# Mutating a nanobody against a SmpA/OmlA lipoprotein

The surface this nanobody covers is made mostly of β-strands, bordered by loops and a short stretch of helix, and it mixes aromatic side chains with charged ones. It belongs to a SmpA/OmlA domain-containing lipoprotein from Pseudomonadota.

Target: MPGKVLKASAAAILSISLAGCAMEAYDSKARSDAMSWIGEPIAKVIKRFGQPESVSGDAAKKKYVWKEYENYSNDYTYTYYEQGHGSTPNSTVLNQKTGTGNQSGYYTCIYVFYADASGTVVDATAKGECR

Starting nanobody: QVQLVESGGGVVQAGGSLRLSCAASGSTYNLGSMAWYRQAPGNVRRLVAAIRRLGDSTNYEDSVRGRFTISRDNAENTVSLQMNSLKPEDTAIYYCNVKTRTTPSGPSKDSWGQGTQVTVSS

Every structure and outcome here is computed, not measured. Residues are numbered sequentially along each chain, without an antibody numbering scheme. Each step mutates the baseline, meaning the best design so far.

## Step 1: Arg52His/Arg101Pro

Is predicted binding gained or reduced with Arg52His/Arg101Pro?

Result: Greatly reduced. In the baseline, Arg52 of the binder's CDR2 loop forms a salt bridge with target Glu68, lies against Tyr107 and hydrogen-bonds to the Glu129 backbone. Arg101, in CDR3, contacts target Tyr69 and Asn71. The variant has no reliable pose, and either mutation could be responsible.

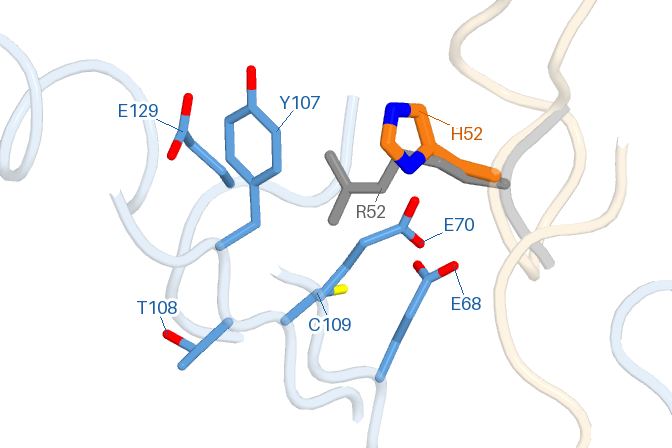
Arg52His laid onto the baseline pose near target Glu68, Tyr107 and Glu129, with the old side chain gray, the new one orange and target residues blue. Only one of the repeated predictions is pictured each time, with dashes for its possible hydrogen bonds; a bond that most other predictions lack is treated as absent in the text.

## Step 2: Arg52Asn/Arg53Tyr

What happens to predicted affinity when Arg52Asn/Arg53Tyr is introduced?

Result: It falls sharply. Baseline Arg53 hydrogen-bonds to the target's Lys67 backbone and, through its own backbone, to Glu68. The variant cannot be placed with confidence. Removing two positive charges beside an acidic patch may be the cause, though their effects cannot be separated.

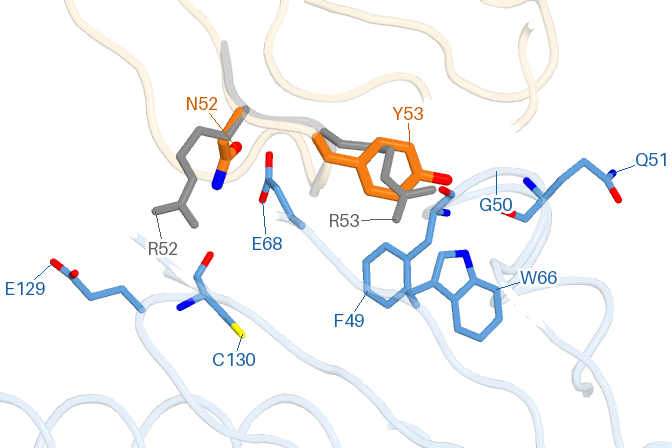
Arg52Asn/Arg53Tyr laid onto the baseline pose near target Phe49, Trp66, Glu68 and Glu129.

## Step 3: Leu54Asp

Would the Leu54Asp variant be expected to outcompete the baseline?

Result: No, it would plausibly lose by a wide margin. Leu54, in CDR2, nestles against target Phe49, Cys109 and Tyr111, and with aspartate no credible pose emerges. Burying a carboxylate in this hydrophobic pocket would probably cost it water without supplying a partner charge.

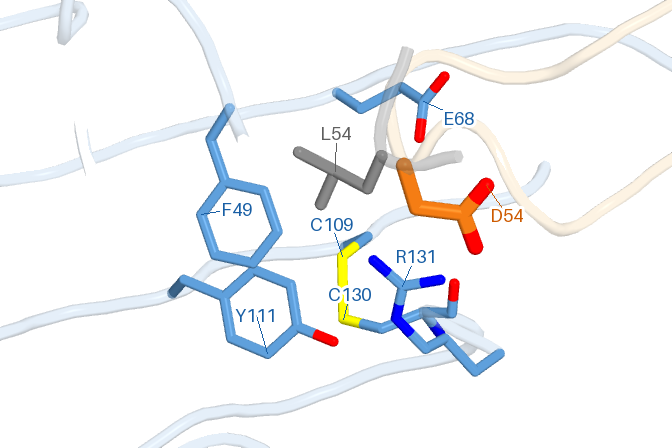
Leu54Asp laid onto the baseline pose among target Phe49, Cys109 and Tyr111.

## Step 4: Asp56Ala/Ser108Asn

Does Asp56Ala/Ser108Asn represent an improvement in modelled binding?

Result: Yes, and it becomes the baseline. In CDR2, Asp56 forms salt bridges with target Arg48 and Arg131, whereas alanine only grazes Arg48. In CDR3, Asn108 turns a faint contact with target Asn71 into a hydrogen bond to its backbone. Binder Arg52 also loses its bonds to Glu68 and the Glu129 backbone. Neither mutation can take sole credit, but a design can evidently improve while shedding salt bridges.

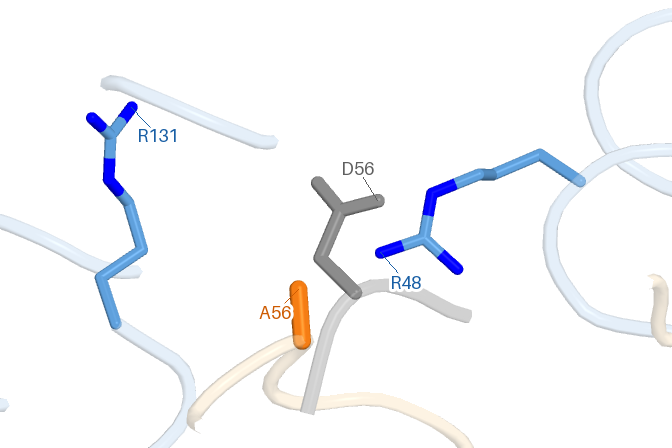
Asp56Ala beside target Arg48 and Arg131.

## Step 5: Leu54Lys/Pro107Val

Does Leu54Lys/Pro107Val leave predicted binding intact?

Result: No, it impairs it severely, leaving no dependable pose. Baseline Leu54 is enclosed by target Phe49, Trp66, Lys67, Glu68, Cys109 and Tyr111, while Pro107 of CDR3 merely brushes Asn71. Given step 3, a charge in the pocket is the likelier culprit, although valine may contribute.

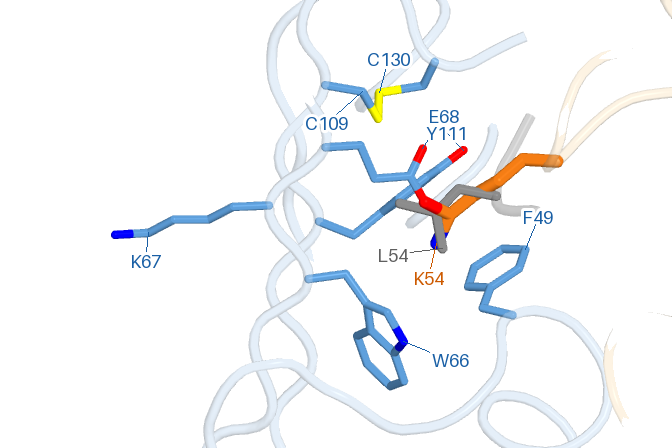
Leu54Lys among target Phe49, Trp66, Cys109 and Tyr111.

## Step 6: Leu54Ile

Is the Leu54Ile variant predicted to bind worse than the baseline?

Result: Yes, it is worse. Isoleucine keeps most of the pocket contacts but loses the packing on target Lys67 and the hydrogen bonds from its own backbone to Arg48 and Glu68. Binder Arg52 regains its bond to the target's Glu129 backbone. Shape seems to matter along with hydrophobicity, since isoleucine branches closer to the main chain.

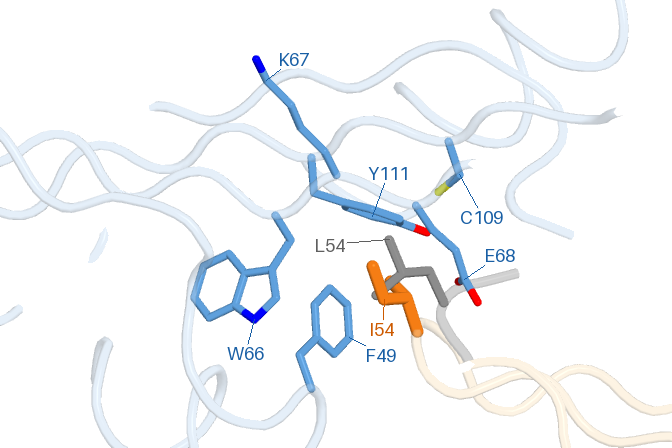
Leu54Ile among target Phe49, Trp66, Lys67 and Tyr111.

## Step 7: Arg52Pro/Pro107Leu

Is computed binding gained or reduced with Arg52Pro/Pro107Leu?

Result: Reduced. In this baseline, Arg52 rests on target Tyr107 and pairs with Glu129. The variant shifts its pose, with Pro52 meeting target Arg48 and Arg131, while Leu107 still only skims Asn71. Binder Ile51 and Gly55 newly reach target Arg48, and Arg53 forms a salt bridge with Glu68, but these additions apparently do not compensate.

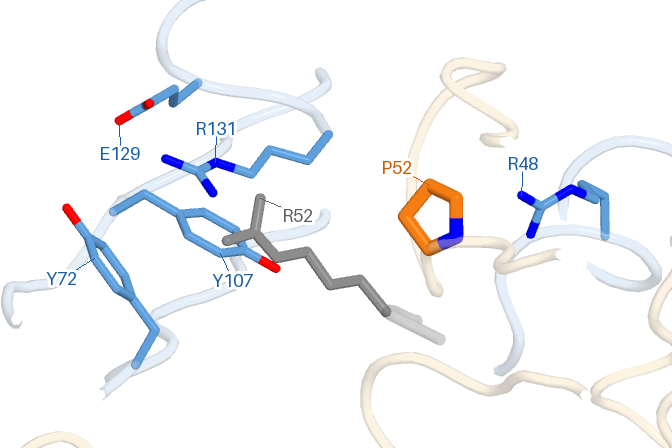
Arg52Pro with target Arg48, Tyr107, Glu129 and Arg131.

## Step 8: Thr102Asn

What happens to predicted affinity when Thr102Asn is introduced?

Result: It holds about steady, and the baseline stays. Neither residue at this CDR3 position makes lasting contact with the target, so the polar swap probably has little to disturb.

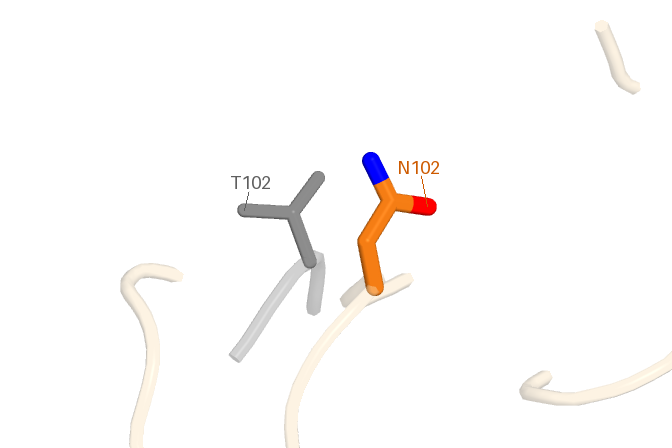
Thr102Asn, with no target residue close enough to draw.

## Step 9: Ser33Thr

Would the Ser33Thr variant be expected to outcompete the baseline?

Result: Plausibly not; they look evenly matched, so serine stays. At this CDR1 position, both residues hydrogen-bond to target Glu70 through side chain and backbone. Threonine preserves the hydroxyl, and its extra methyl seems to add little.

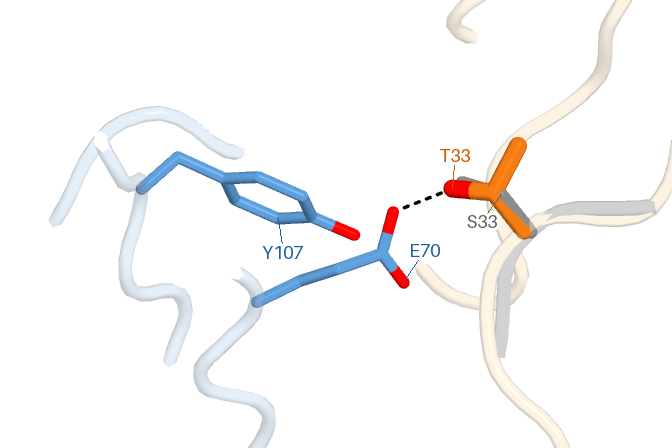
Ser33Thr near target Glu70 and Tyr107.

## Step 10: Ser33Thr/Ala56Gly

Does Ser33Thr/Ala56Gly represent an improvement in modelled binding?

Result: Yes, and both mutations are carried forward. Thr33 keeps only its side-chain bond to target Glu70. Gly56 grazes target Cys130 as well as Arg48, and the backbone of binder Pro104 gains a hydrogen bond to Tyr106. Because Ser33Thr alone is neutral, the gain points to glycine, alone or in combination. Its small size and flexibility may help CDR2 settle.

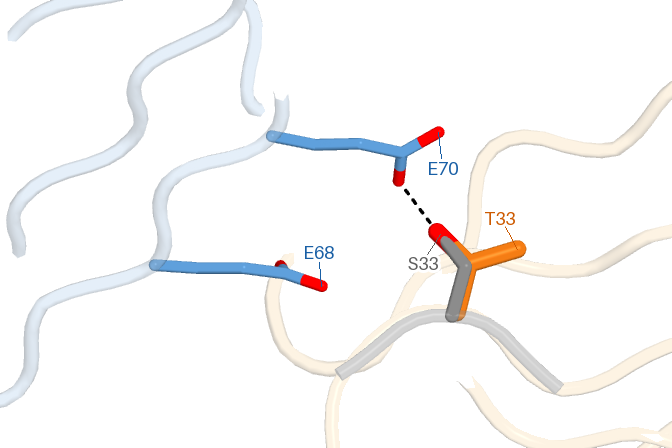
Ser33Thr near target Glu68 and Glu70.

## Step 11: Lys99Ala/Asn108Leu

Does Lys99Ala/Asn108Leu leave predicted binding intact?

Result: No, it impairs it greatly. In CDR3, Ala99 loses lysine's light contact with target Glu70, and leucine's side chain cannot hydrogen-bond to the Asn71 backbone. Binder Arg101 leaves target Tyr69 and Glu70, while Arg52 trades its salt bridge with Glu70 for bonds to Glu68 and the Glu129 backbone. The disturbance is broad and cannot be pinned on one mutation.

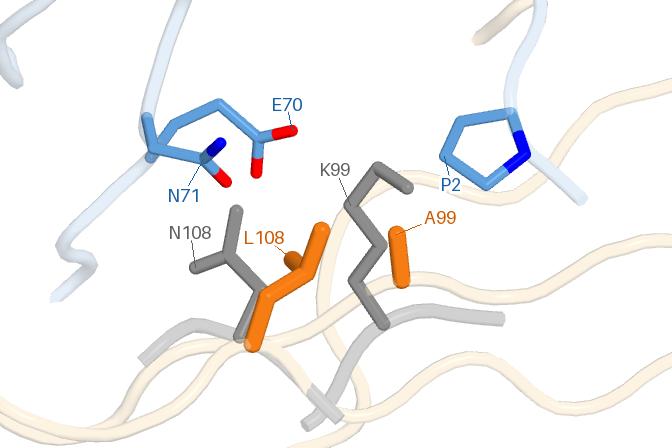
Lys99Ala/Asn108Leu near target Glu70 and Asn71.

## Step 12: Thr102Asn

Is the Thr102Asn variant predicted to bind worse than the current baseline?

Result: No, it is roughly equivalent, and threonine stays. Asn102 now brushes target Tyr69, while binder Arg101 stops packing on Glu70 and Pro104 loses its bond to Tyr106. Those CDR3 contacts appear to count for little.

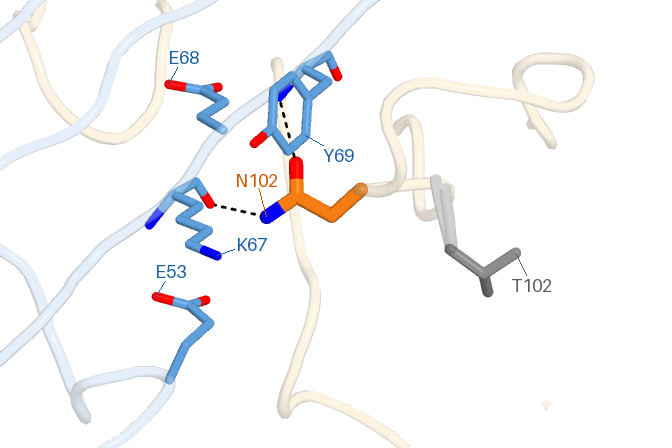
Thr102Asn near target Glu68 and Tyr69, with the old binder laid onto the new pose.

## Step 13: Ser57Pro

Is computed binding gained or reduced with Ser57Pro?

Result: Gained, making this the new baseline. Ser57 lightly contacts target Cys130, and proline has no steady partner. Its CDR2 neighbours, however, gain hydrogen bonds: the Gly55 backbone to target Tyr107, and Asn59 to Gln103. The same two CDR3 contacts as in step 12 disappear. Proline restricts the backbone, so it may hold CDR2 in a shape that suits the target.

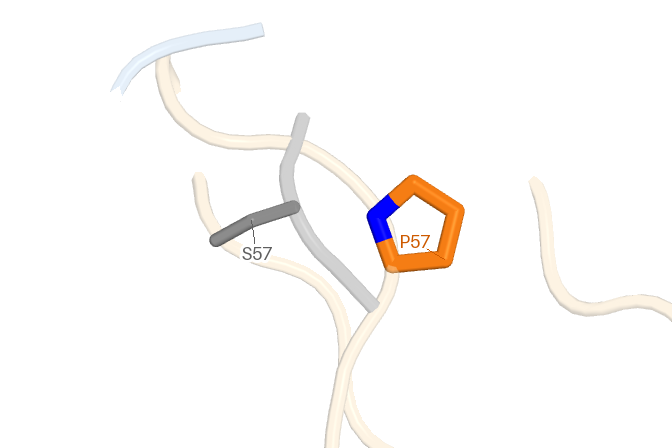
Ser57Pro, with the old binder laid onto the new pose and no target residue close enough to draw.

## Step 14: Gly56Arg

What happens to predicted affinity when Gly56Arg is introduced?

Result: It falls steeply. Arg56 presses against target Arg131, which glycine hardly reaches. Binder Arg101 gains a bond to the target's Tyr69 backbone, but the Gly55–Tyr107 and Asn59–Gln103 bonds vanish. With aspartate, alanine and glycine also in view, the simplest inference is that bulk disturbs this turn, with like-charge repulsion perhaps adding to the cost.

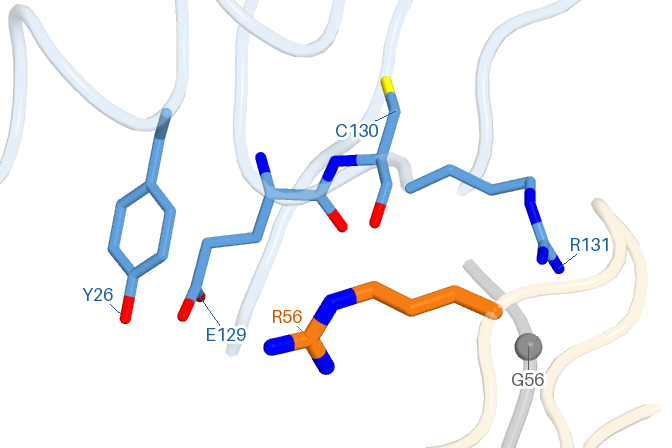
Gly56Arg near target Glu129, Cys130 and Arg131.

## Step 15: Gly55Met/Asn59Thr

Would the Gly55Met/Asn59Thr variant be expected to outcompete the baseline?

Result: No, it would plausibly lose heavily. Met55 lies against target Asp33, Phe49 and Tyr111 but lacks glycine's backbone bond to Tyr107. The shorter Thr59 loses asparagine's bonds to target Asn74 and Gln103. Binder Leu54 also leaves target Lys67, while Arg101 gains a bond to Asn71. The new packing seems a poor exchange, though either mutation could dominate.

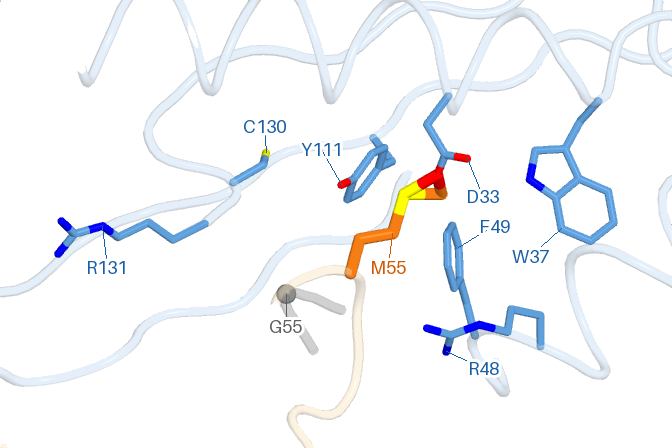
Gly55Met near target Asp33, Phe49 and Tyr111.

## Step 16: Arg101Ser/Asn108Ser

Does Arg101Ser/Asn108Ser represent an improvement in modelled binding?

Result: No, it is neither better nor worse, and the baseline stays. Arg101's faint contacts with target Tyr69 and Asn71 disappear, as does Asn108's bond to the Asn71 backbone. Neither serine makes steady contact, which suggests these CDR3 interactions are dispensable in this background.

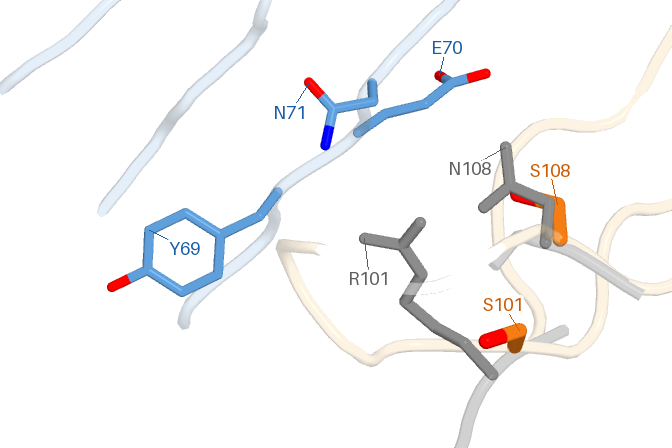
Arg101Ser/Asn108Ser near target Tyr69, Glu70 and Asn71.

## The best design

The best design comes from step 13 and carries Ser33Thr/Asp56Gly/Ser57Pro/Ser108Asn. It is predicted to bind far better than the start, with moderate confidence in the modelled interface.

Final nanobody: QVQLVESGGGVVQAGGSLRLSCAASGSTYNLGTMAWYRQAPGNVRRLVAAIRRLGGPTNYEDSVRGRFTISRDNAENTVSLQMNSLKPEDTAIYYCNVKTRTTPSGPNKDSWGQGTQVTVSS

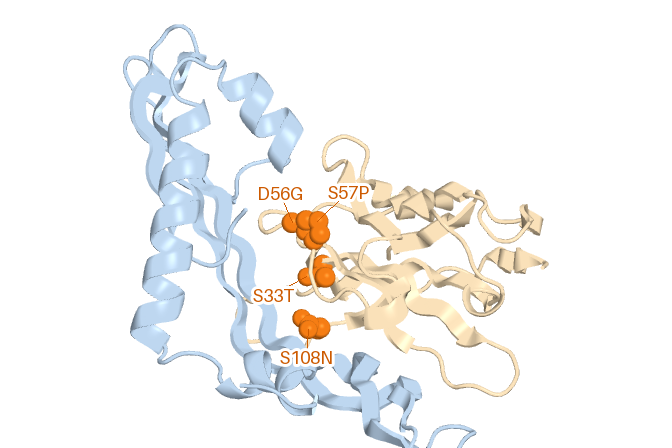
The whole final complex, with the target pale blue, the binder pale orange and side chains that differ from the start as orange spheres.

## What this target wants

The predictions favor an interface carried by CDR2, with Leu54 filling the target pocket around Phe49, Trp66, Cys109 and Tyr111. They also favor keeping Arg52 and Arg53, which finally pair with target Glu70 and Glu53, although neither is tested alone. The best turn is Gly55–Gly56–Pro57, followed by Asn59 bonding to target Asn74 and Gln103.

Either serine or threonine at binder position 33 supplies a hydroxyl for target Glu70. In the framework, binder Leu47, Glu61, Asp62 and Asn74 add contacts whose value is untested. CDR3 tolerates small polar residues at 101, 102 and 108.

The predictions argue against charge or β-branching at binder position 54, bulk at 56, and the pairs Lys99Ala/Asn108Leu and Gly55Met/Asn59Thr. Here, preserving the fit of CDR2 appears to matter more than adding contacts.